# GrpE minibinder: design notes by interface region

The target is the protein GrpE from Methanomicrobiaceae.

Target sequence: MNEDYVEKKKPDDDMASQSPPQENNVKKSEESAEEKPKTREEELNEEIKSLNEKYLRLAADFDNFRKRSAKESSERAERAIENFAVEILEVADNIERALKSDQSSLHDGVEQIHKILLKVLNNHSISPIDSLNEQFDPNLHEAIAYIPSETESDGIVIDEVIRGYCMKDKVIRCAKVAVSKGNKEE

Starting binder sequence: SRVRELLEAMEEVASGLFALLVAAAAAFRNGDFSPDSDDDDDDRIQQHFLQLIYLREKLFDELDEERRRR

A model of the two together, with the target as the first chain:
């Protein structure tokens, strides 16, 4: 059995705040209780021990805080995903309703699907990228073809094959476009 | 019809997206989420959602063209 799976080190033995123990030989605890008057050195060692205990307690409190924060973050992510799943389920329900409707109701069913999806986009701050007749921008667009054009100058987007989208200020999908080469270049 | 074909495609994409989202939620609940294995799942969720938006745009365009021809 060559399975040395004890490789998994607990970070808590490393990440446990290195309470900076004063590196010195006084980490040894006293071995017995003595009743004679304490020296200044014994008083200092007791204070060092007390401070170390406080540091260890603080380290444990911080570790507990970290674990709780990670759990709360995971629960929030799960809830956000579930909420999105419920939004998609509403879309799917309306698609199914439209598919079951007769032809006279189909336009109304499609309009309802359109409204629901627009609401989902808005809830997630998702907006389309403007592409047609704009200057090609590699941050917003992906050129899949360069085509000569008699009417549009070099570098202008002349066709949008797939619409791109942003979420707030971040591009989540570049638009896939055809870009003009002008009428003199290939 | 072309509208019904688009609706059927949308249903398939929406059902796939829902299944991906349920699986993702379960992964967070169980703590099985791993950064090195989740990029494919996130990409698939995004691709399905954006495909759904694309199909809706085509569906709406198709219906607008039918209204204008009448």
């Amino acid at each position: 059995m060559n399975e040395d799976y004890v490789e998994k080190k607990k970070p808590d033995d490393d990440m446990a705040s290195q309470s900076p123990p004063q590196e010195n030989n006084v980490k040894k605890s006293e071995e017995s209780a003595e009743e004679k008057p304490k020296t200044r050195e014994e008083e200092l060692n007791e204070e060092i021990k007390s401070l170390n205990e406080k540091y260890l307690r603080l380290a444990a409190d911080f570790d507990n805080f970290r674990k709780r924060s990670a759990k709360e973050s995971s629960e929030r992510a799960e809830r956000a995903i579930e909420n999105f799943a419920v939004e998609i389920l509403e879309v799917a329900d309306n698609i199914e309703r439209a598919l079951k409707s007769d032809q006279s109701s189909l336009h109304d069913g499609v309009e309802q699907i359109h409204k629901i999806l627009l609401k989902v986009l808005n809830n997630h701050s998702i907006s389309p990228i403007d592409s047609l007749n704009e200057q090609f921008d590699p941050n917003l667009h992906e050129a899949i073809a360069y085509i000569p054009s008699e009417t549009e100058s070099d570098g202008i987007v002349i066709d949008e094959v797939i619409r791109g989208y942003c979420m707030k200020d971040k591009v989540i999908r570049c638009a896939k476009v055809a870009v003009s080469k002008g009428n003199k270049e290939e | 019809s072309r509208v019904r074909e688009l609706l059927e495609a949308m249903e398939e994409v929406a059902s796939g997206l829902f299944a991906l989202l349920v699986a993702a939620a379960a992964a967070f609940r169980n703590g099985d989420f791993s950064p090195d294995s989740d990029d494919d799942d996130d990409d698939r969720i995004q691709q399905h959602f954006l495909q759904l938006i694309y199909l809706r745009e085509k569906l709406f365009d198709e219906l607008d063209e039918e209204r204008r021809r009448r």

Everything below, the structures as well as the verdicts on binding, comes from computed models of the complex and how well their interfaces scored; nothing was measured in the lab.

## The middle of binder helix 1

The first design made the change A14L. A14 sits midway along the binder's first helix, and in the template its small methyl group rested against the target's A92. Leucine keeps the position nonpolar but adds considerable bulk.

The design was far inferior by the score, so the template stayed as it was. L14 did reach more of the target, touching I88 and V91 as well as A92. Around it, however, binder L7 lost A98, E11 lost L99 and L21 lost I88, while E11 came close to the target's E96, which carries the same charge. The likely reason is size: the larger side chain seems to have gained its own contacts at its neighbors' expense.

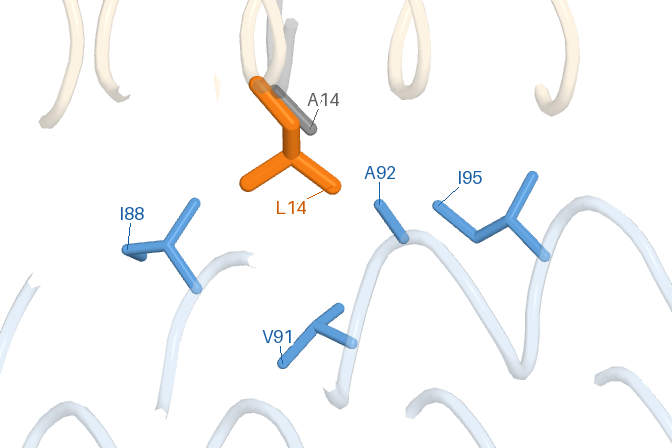
Close-up of A14L with the old side chain in gray, the new one in orange and target residues I88, V91, A92 and I95 in blue. Only one of the repeated predictions is pictured each time, with dashes for its possible hydrogen bonds; some don't hold up in repeat predictions, and the text doesn't count them.

The next design, again built on the starting sequence, carried F18K. F18 lies one helical turn further along the same face, where its ring sat against the target's A85 and L89. Lysine swaps that aromatic surface for a long chain ending in a positive charge.

Predicted binding was strongly reduced, and F18 was kept. The model did not settle on a reliable placement for this variant, so no new contacts can be described. A charge facing nonpolar residues such as A85 and L89 probably cost more than the chain's length could repay.

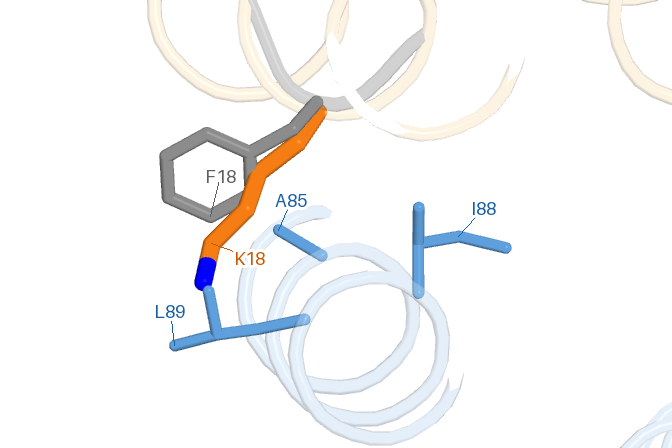
Close-up of F18K, laid onto the earlier design's pose, with target residues A85, I88 and L89.

## The inner face of binder helix 2

I53Q moved the work to the second binder helix. In the template, I53 touched the target's L121 and the ring of Y165. Glutamine is similar in length but has a polar amide in place of a hydrocarbon end.

By the score this design was far inferior, and the template did not change. The binder could not be placed with confidence, which leaves Q53 without contacts to report. Polarity is the plausible cause, since an amide beside L121 gives up nonpolar contact.

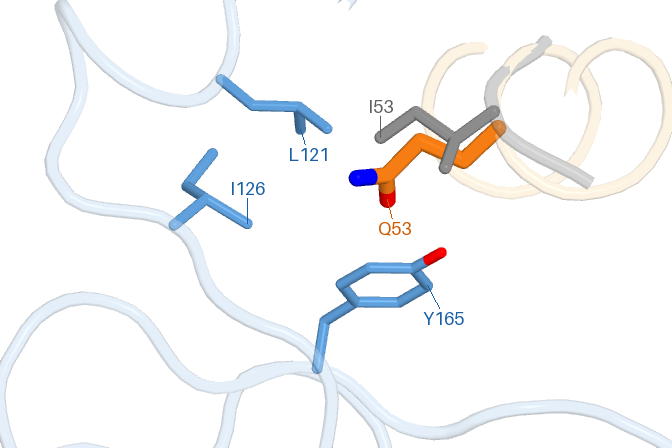
Close-up of I53Q, laid onto the earlier design's pose, with target residues L121, I126 and Y165.

F49I tested a neighboring position on the same helix. F49 had one of the broadest sets of contacts in the template, reaching the target's F84, I88, V120, L121 and I126. Isoleucine is also nonpolar, but it is smaller and has no ring.

The result was a large drop in predicted binding, and F49 stayed. Here too the predicted pose was too uncertain to show what I49 touched. Because the change kept the residue hydrophobic, the loss more likely reflects the missing size and aromatic surface than any change in polarity.

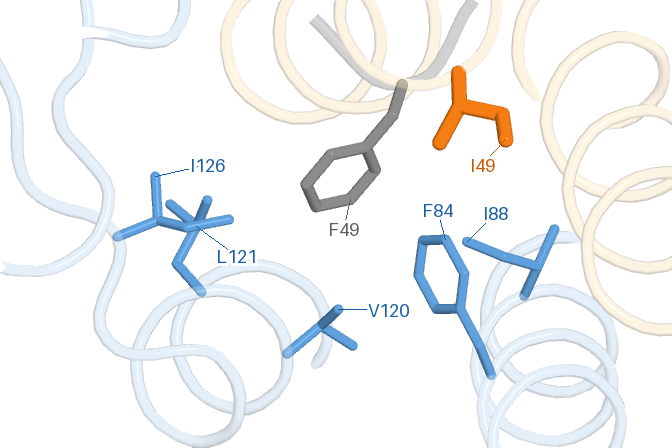
Close-up of F49I, laid onto the earlier design's pose, with target residues F84, I88, V120, L121 and I126.

## Binder helix 1, from the middle to its far end

A14 came up again, this time as A14D. The alanine was still resting against the target's A92, with other nonpolar target residues close by. Aspartate is only moderately larger than alanine, but it carries a negative charge.

This design also ended far inferior by the score, and alanine remained. No dependable pose emerged, so D14's surroundings are unknown. The charge is the probable problem, as nothing in the template's contacts at this position offered it a partner.

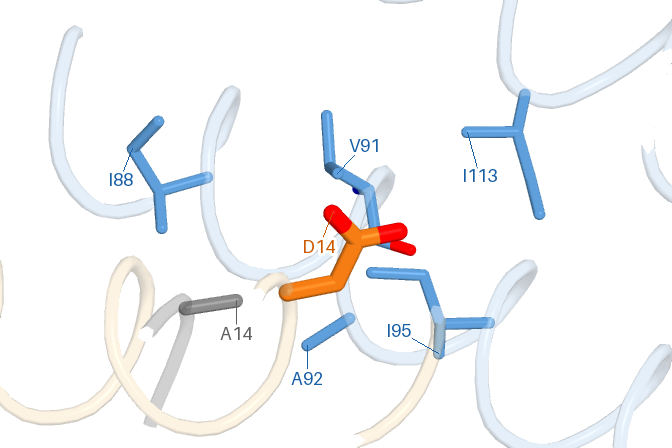
Close-up of A14D, laid onto the earlier design's pose, with target residues I88, V91, A92, I95 and I113.

A25H followed, further along the helix. A25 made a small nonpolar contact with the target's I81. Histidine brings a ring that is both larger and more polar, with the target's acidic E78 and E82 in the vicinity.

Predicted binding fell sharply, and the template was retained. The variant's position at the interface was not resolved with any confidence. Either the added bulk or the added polarity next to I81 could account for the loss, and this single change cannot separate them.

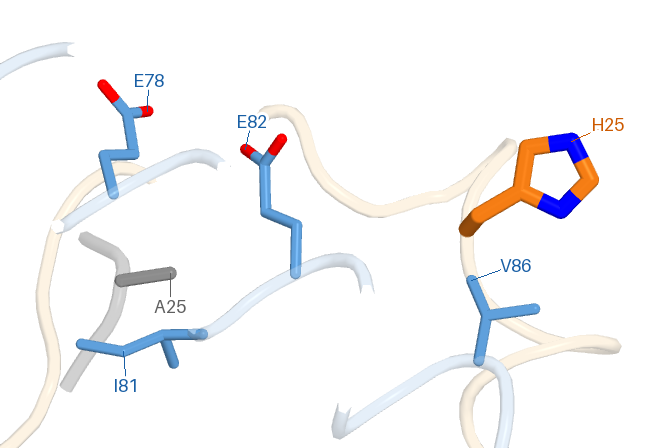
Close-up of A25H, laid onto the earlier design's pose, with target residues E78, I81, E82 and V86.

The change F28R was made near the end of the helix. F28 touched the target's A77, E78 and I81 with its side chain, while its backbone hydrogen-bonded to S74. Arginine replaces the ring with a long, positively charged chain.

This design was superior by the score, and F28R was carried forward into the template. R28 kept every one of the contacts F28 had made, including the backbone hydrogen bond to S74. The one listed loss lay elsewhere, where binder E57 no longer touched R163. A reasonable inference is that arginine's hydrocarbon portion could still cover A77 and I81 while its positive charge suited the acidic E78, although no distinct salt bridge appeared.

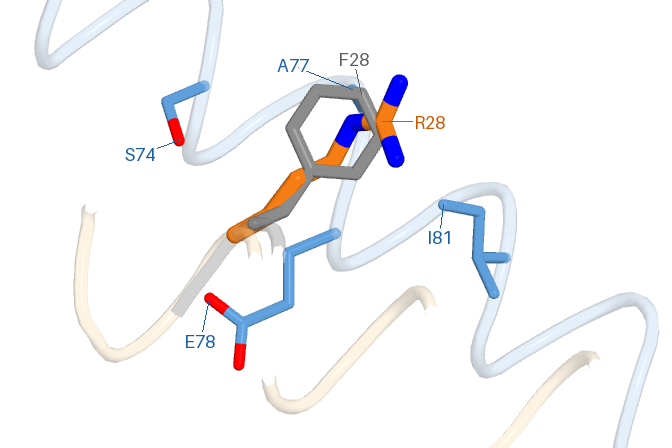
Close-up of F28R with target residues S74, A77, E78 and I81.

## The far half of binder helix 2

With R28 in place, the next design added F60M. In this template F60 had no more than a marginal contact with the target's V110. Methionine is nonpolar too, but it is slimmer and more flexible than phenylalanine.

Predicted binding improved, and F60M joined F28R in the template. M60 now lay against H114. Nearby, binder L63 gained contact with E111, R67 formed a salt bridge with the same residue, and R4 reached L106, while L7 gave up A98. The slimmer side chain may have let this end of the helix settle closer to the target, though the gains around it are only suggestive.

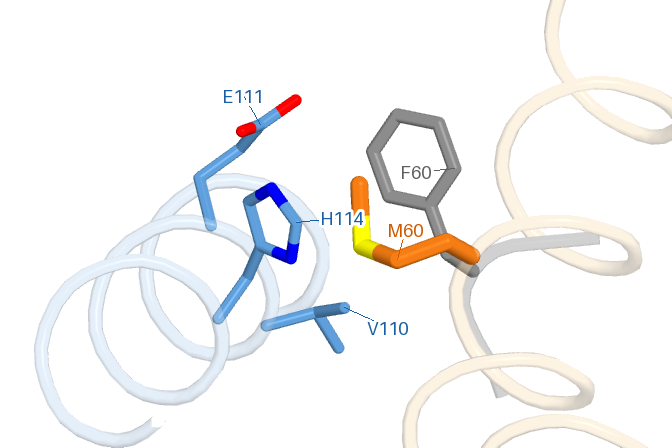
Close-up of F60M with target residues V110, E111 and H114.

L63F was tried one turn further on. L63 touched the target's H107, V110 and E111. Phenylalanine stays hydrophobic while adding a bulky ring.

The design was inferior by the score, by a clear but not extreme margin, and L63 was kept. F63 held on to H107 and V110 but lost E111, and the R67 salt bridge with E111 disappeared as well. Binder L7 gained I95, which evidently did not compensate. The wider ring may have disturbed the space around E111.

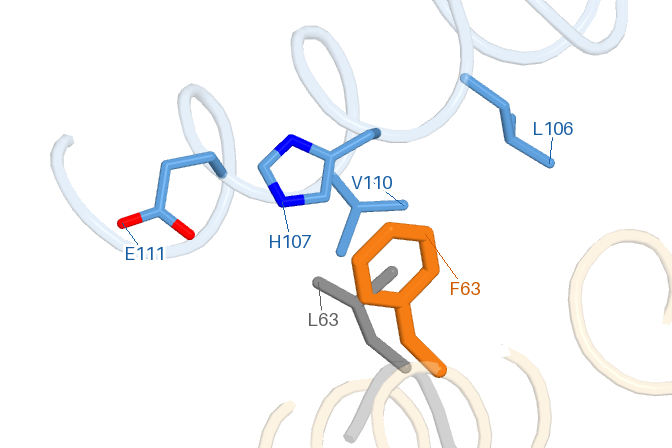
Close-up of L63F with target residues L106, H107, V110 and E111.

## The start of helix 1 and the facing part of helix 2

V3M altered the beginning of the first helix, where V3 touched the target's L106. Methionine is longer and more flexible, but equally at home in nonpolar surroundings.

Despite this mild exchange, predicted binding was greatly reduced and V3 remained. The model gave no trustworthy placement for M3. The known contact does not explain so large a loss; the extra length may have been hard to fit, but that is a guess.

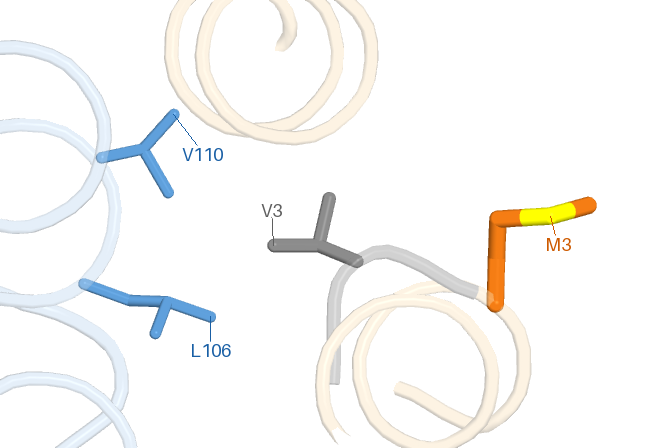
Close-up of V3M, laid onto the earlier design's pose, with target residues L106 and V110.

On helix 2, R56H replaced a residue with several roles. R56 hydrogen-bonded to the target's H114 and Y165 and also lay against H114 and L117. Histidine is shorter, and it can still hydrogen-bond.

Predicted binding was essentially unchanged, so the template kept R56. H56 preserved the hydrogen bond to H114 and the contacts with H114 and L117, but not the bond to Y165. Binder L52 lost L117, L7 gained I95, and E11 came near the like-charged E96. Retaining the polar link to H114 probably helped the design hold its level.

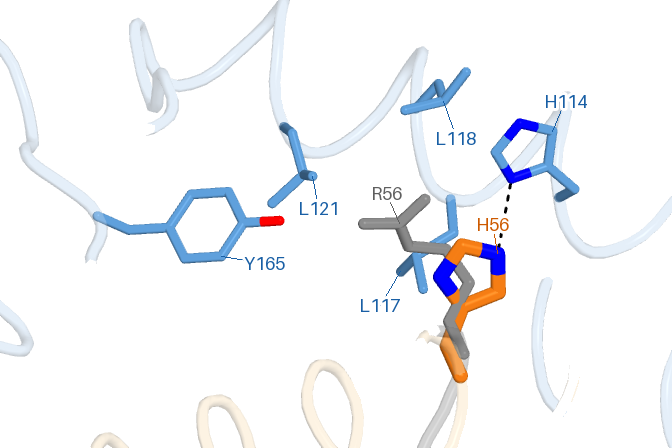
Close-up of R56H with target residues H114, L117, L118, L121 and Y165.

## Helix 1 again, and the loop

V13F changed a helix 1 residue that had no steady contact with the target. Phenylalanine is much larger and aromatic.

The outcome was far inferior by the score, and V13 stayed. No pose could be relied on, and since V13 was not a regular contact, the interface offers no explanation.

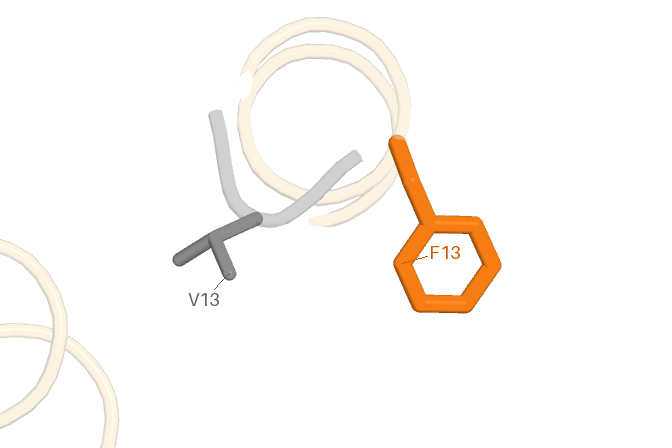
Close-up of V13F, laid onto the earlier design's pose, with no target residue near enough to be drawn.

A14L was then repeated, now in a template containing R28 and M60. A14 still touched A92, as it had at the outset.

Predicted binding was again much reduced, and alanine was retained. L14 reached I88, V91 and A92 once more, while E11 lost L99 and L21 lost I88. There were gains too: R4 met L99, L7 met I95, and the backbone of R28 hydrogen-bonded to S74. They did not rescue the design, which fits the earlier inference that leucine is too large here.

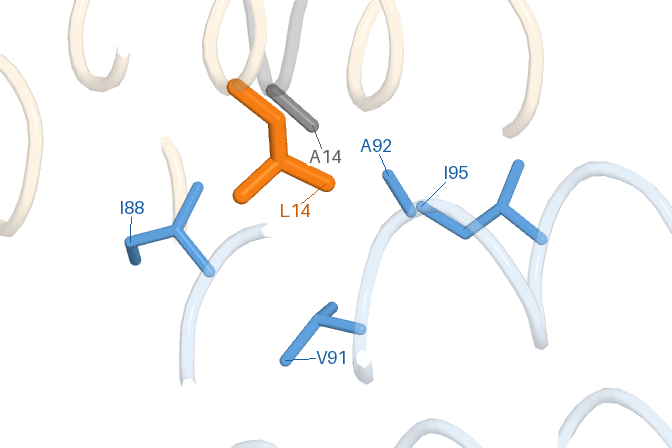
Close-up of A14L in the updated template, with target residues I88, V91, A92 and I95.

D32F lay in the loop between the binder's helices. D32 had no steady target contact, and the change replaced its negative charge with a large hydrophobic ring.

This design was far inferior by the score, leaving D32 in the template. Its pose was not predicted reliably, and the contacts give no reason for the drop.

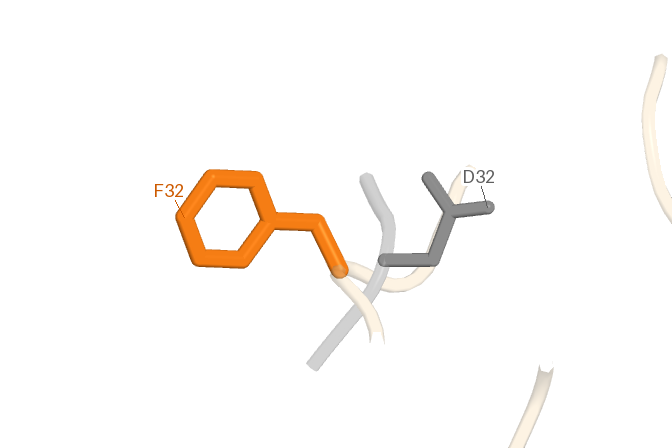
Close-up of D32F, laid onto the earlier design's pose, with no target residue near enough to be drawn.

## The I81 and L89 contacts of helix 1

A24M returned to the first helix, where A24 touched the target's I81. Methionine is nonpolar but considerably longer.

Predicted binding was heavily reduced, and A24 was kept. The binder took up a different pose, in which M24 lay against the target's F62 instead of I81. Methionine's extra bulk may have been incompatible with the close approach at I81.

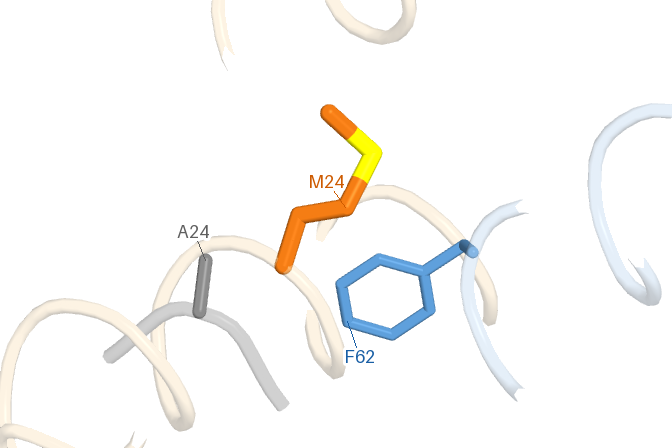
Close-up of A24M, with the old binder laid onto the new pose and target residue F62 drawn.

F18R revisited the position facing A85 and L89. Like lysine, arginine is long and positively charged, though its charged group is broader.

It was far inferior by the score, so F18 remained. Once more the variant had no dependable pose. Both basic residues failed in the predictions here, consistent with a poor match between a positive charge and this nonpolar patch.

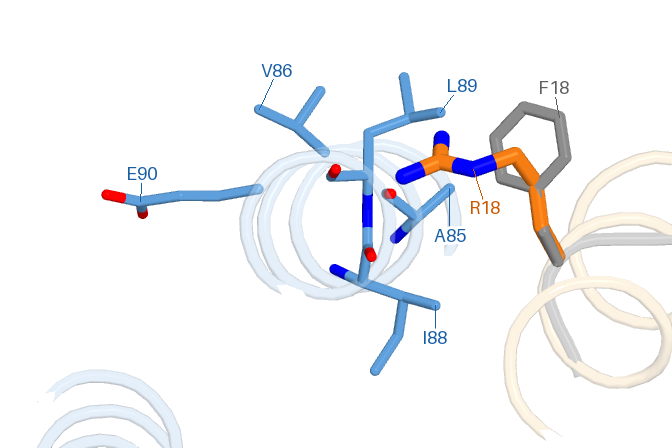
Close-up of F18R, laid onto the earlier design's pose, with target residues A85, V86, I88, L89 and E90.

## The complete interface

The best design overall combined F28R and F60M, and it was superior to the starting binder by the score.

Best binder sequence: SRVRELLEAMEEVASGLFALLVAAAAARRNGDFSPDSDDDDDDRIQQHFLQLIYLREKLMDELDEERRRR

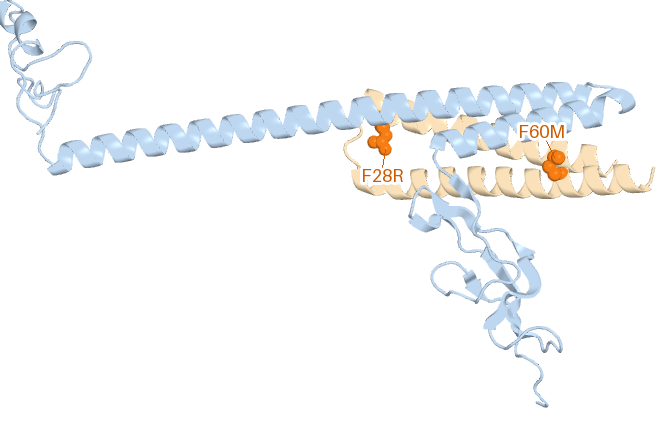
The whole complex, with the target in pale blue, the binder in pale orange and the side chains that differ from the start shown as orange spheres.

## What this target wants from a binder

The predictions favor a binder whose two helices cover a largely nonpolar surface, with charged residues placed toward its edges. Along helix 1, small alanines suit positions 14, 24 and 25, beside A92 and I81. Larger side chains did poorly at all three, and aspartate did no better at 14. Position 18 favors phenylalanine against A85 and L89; lysine and arginine should be avoided, while other hydrophobic residues remain untested.

On helix 2, the predictions favor a large aromatic at 49, a hydrophobic residue at 53 and leucine rather than phenylalanine at 63. At 60, methionine was preferred to phenylalanine. Position 56 tolerates arginine or histidine, both of which hydrogen-bonded to H114.

Positive charge appears useful where the target is acidic: R28 lies by E78, R29 pairs with E78 and E82, and R67 pairs with E111. Of these, only R28 was tested by a change. The same charge fared badly at position 18, so location matters more than charge alone.

Positions 3, 13 and 32 are best left as valine, valine and aspartate for now, though the contacts do not explain why their replacements scored so poorly.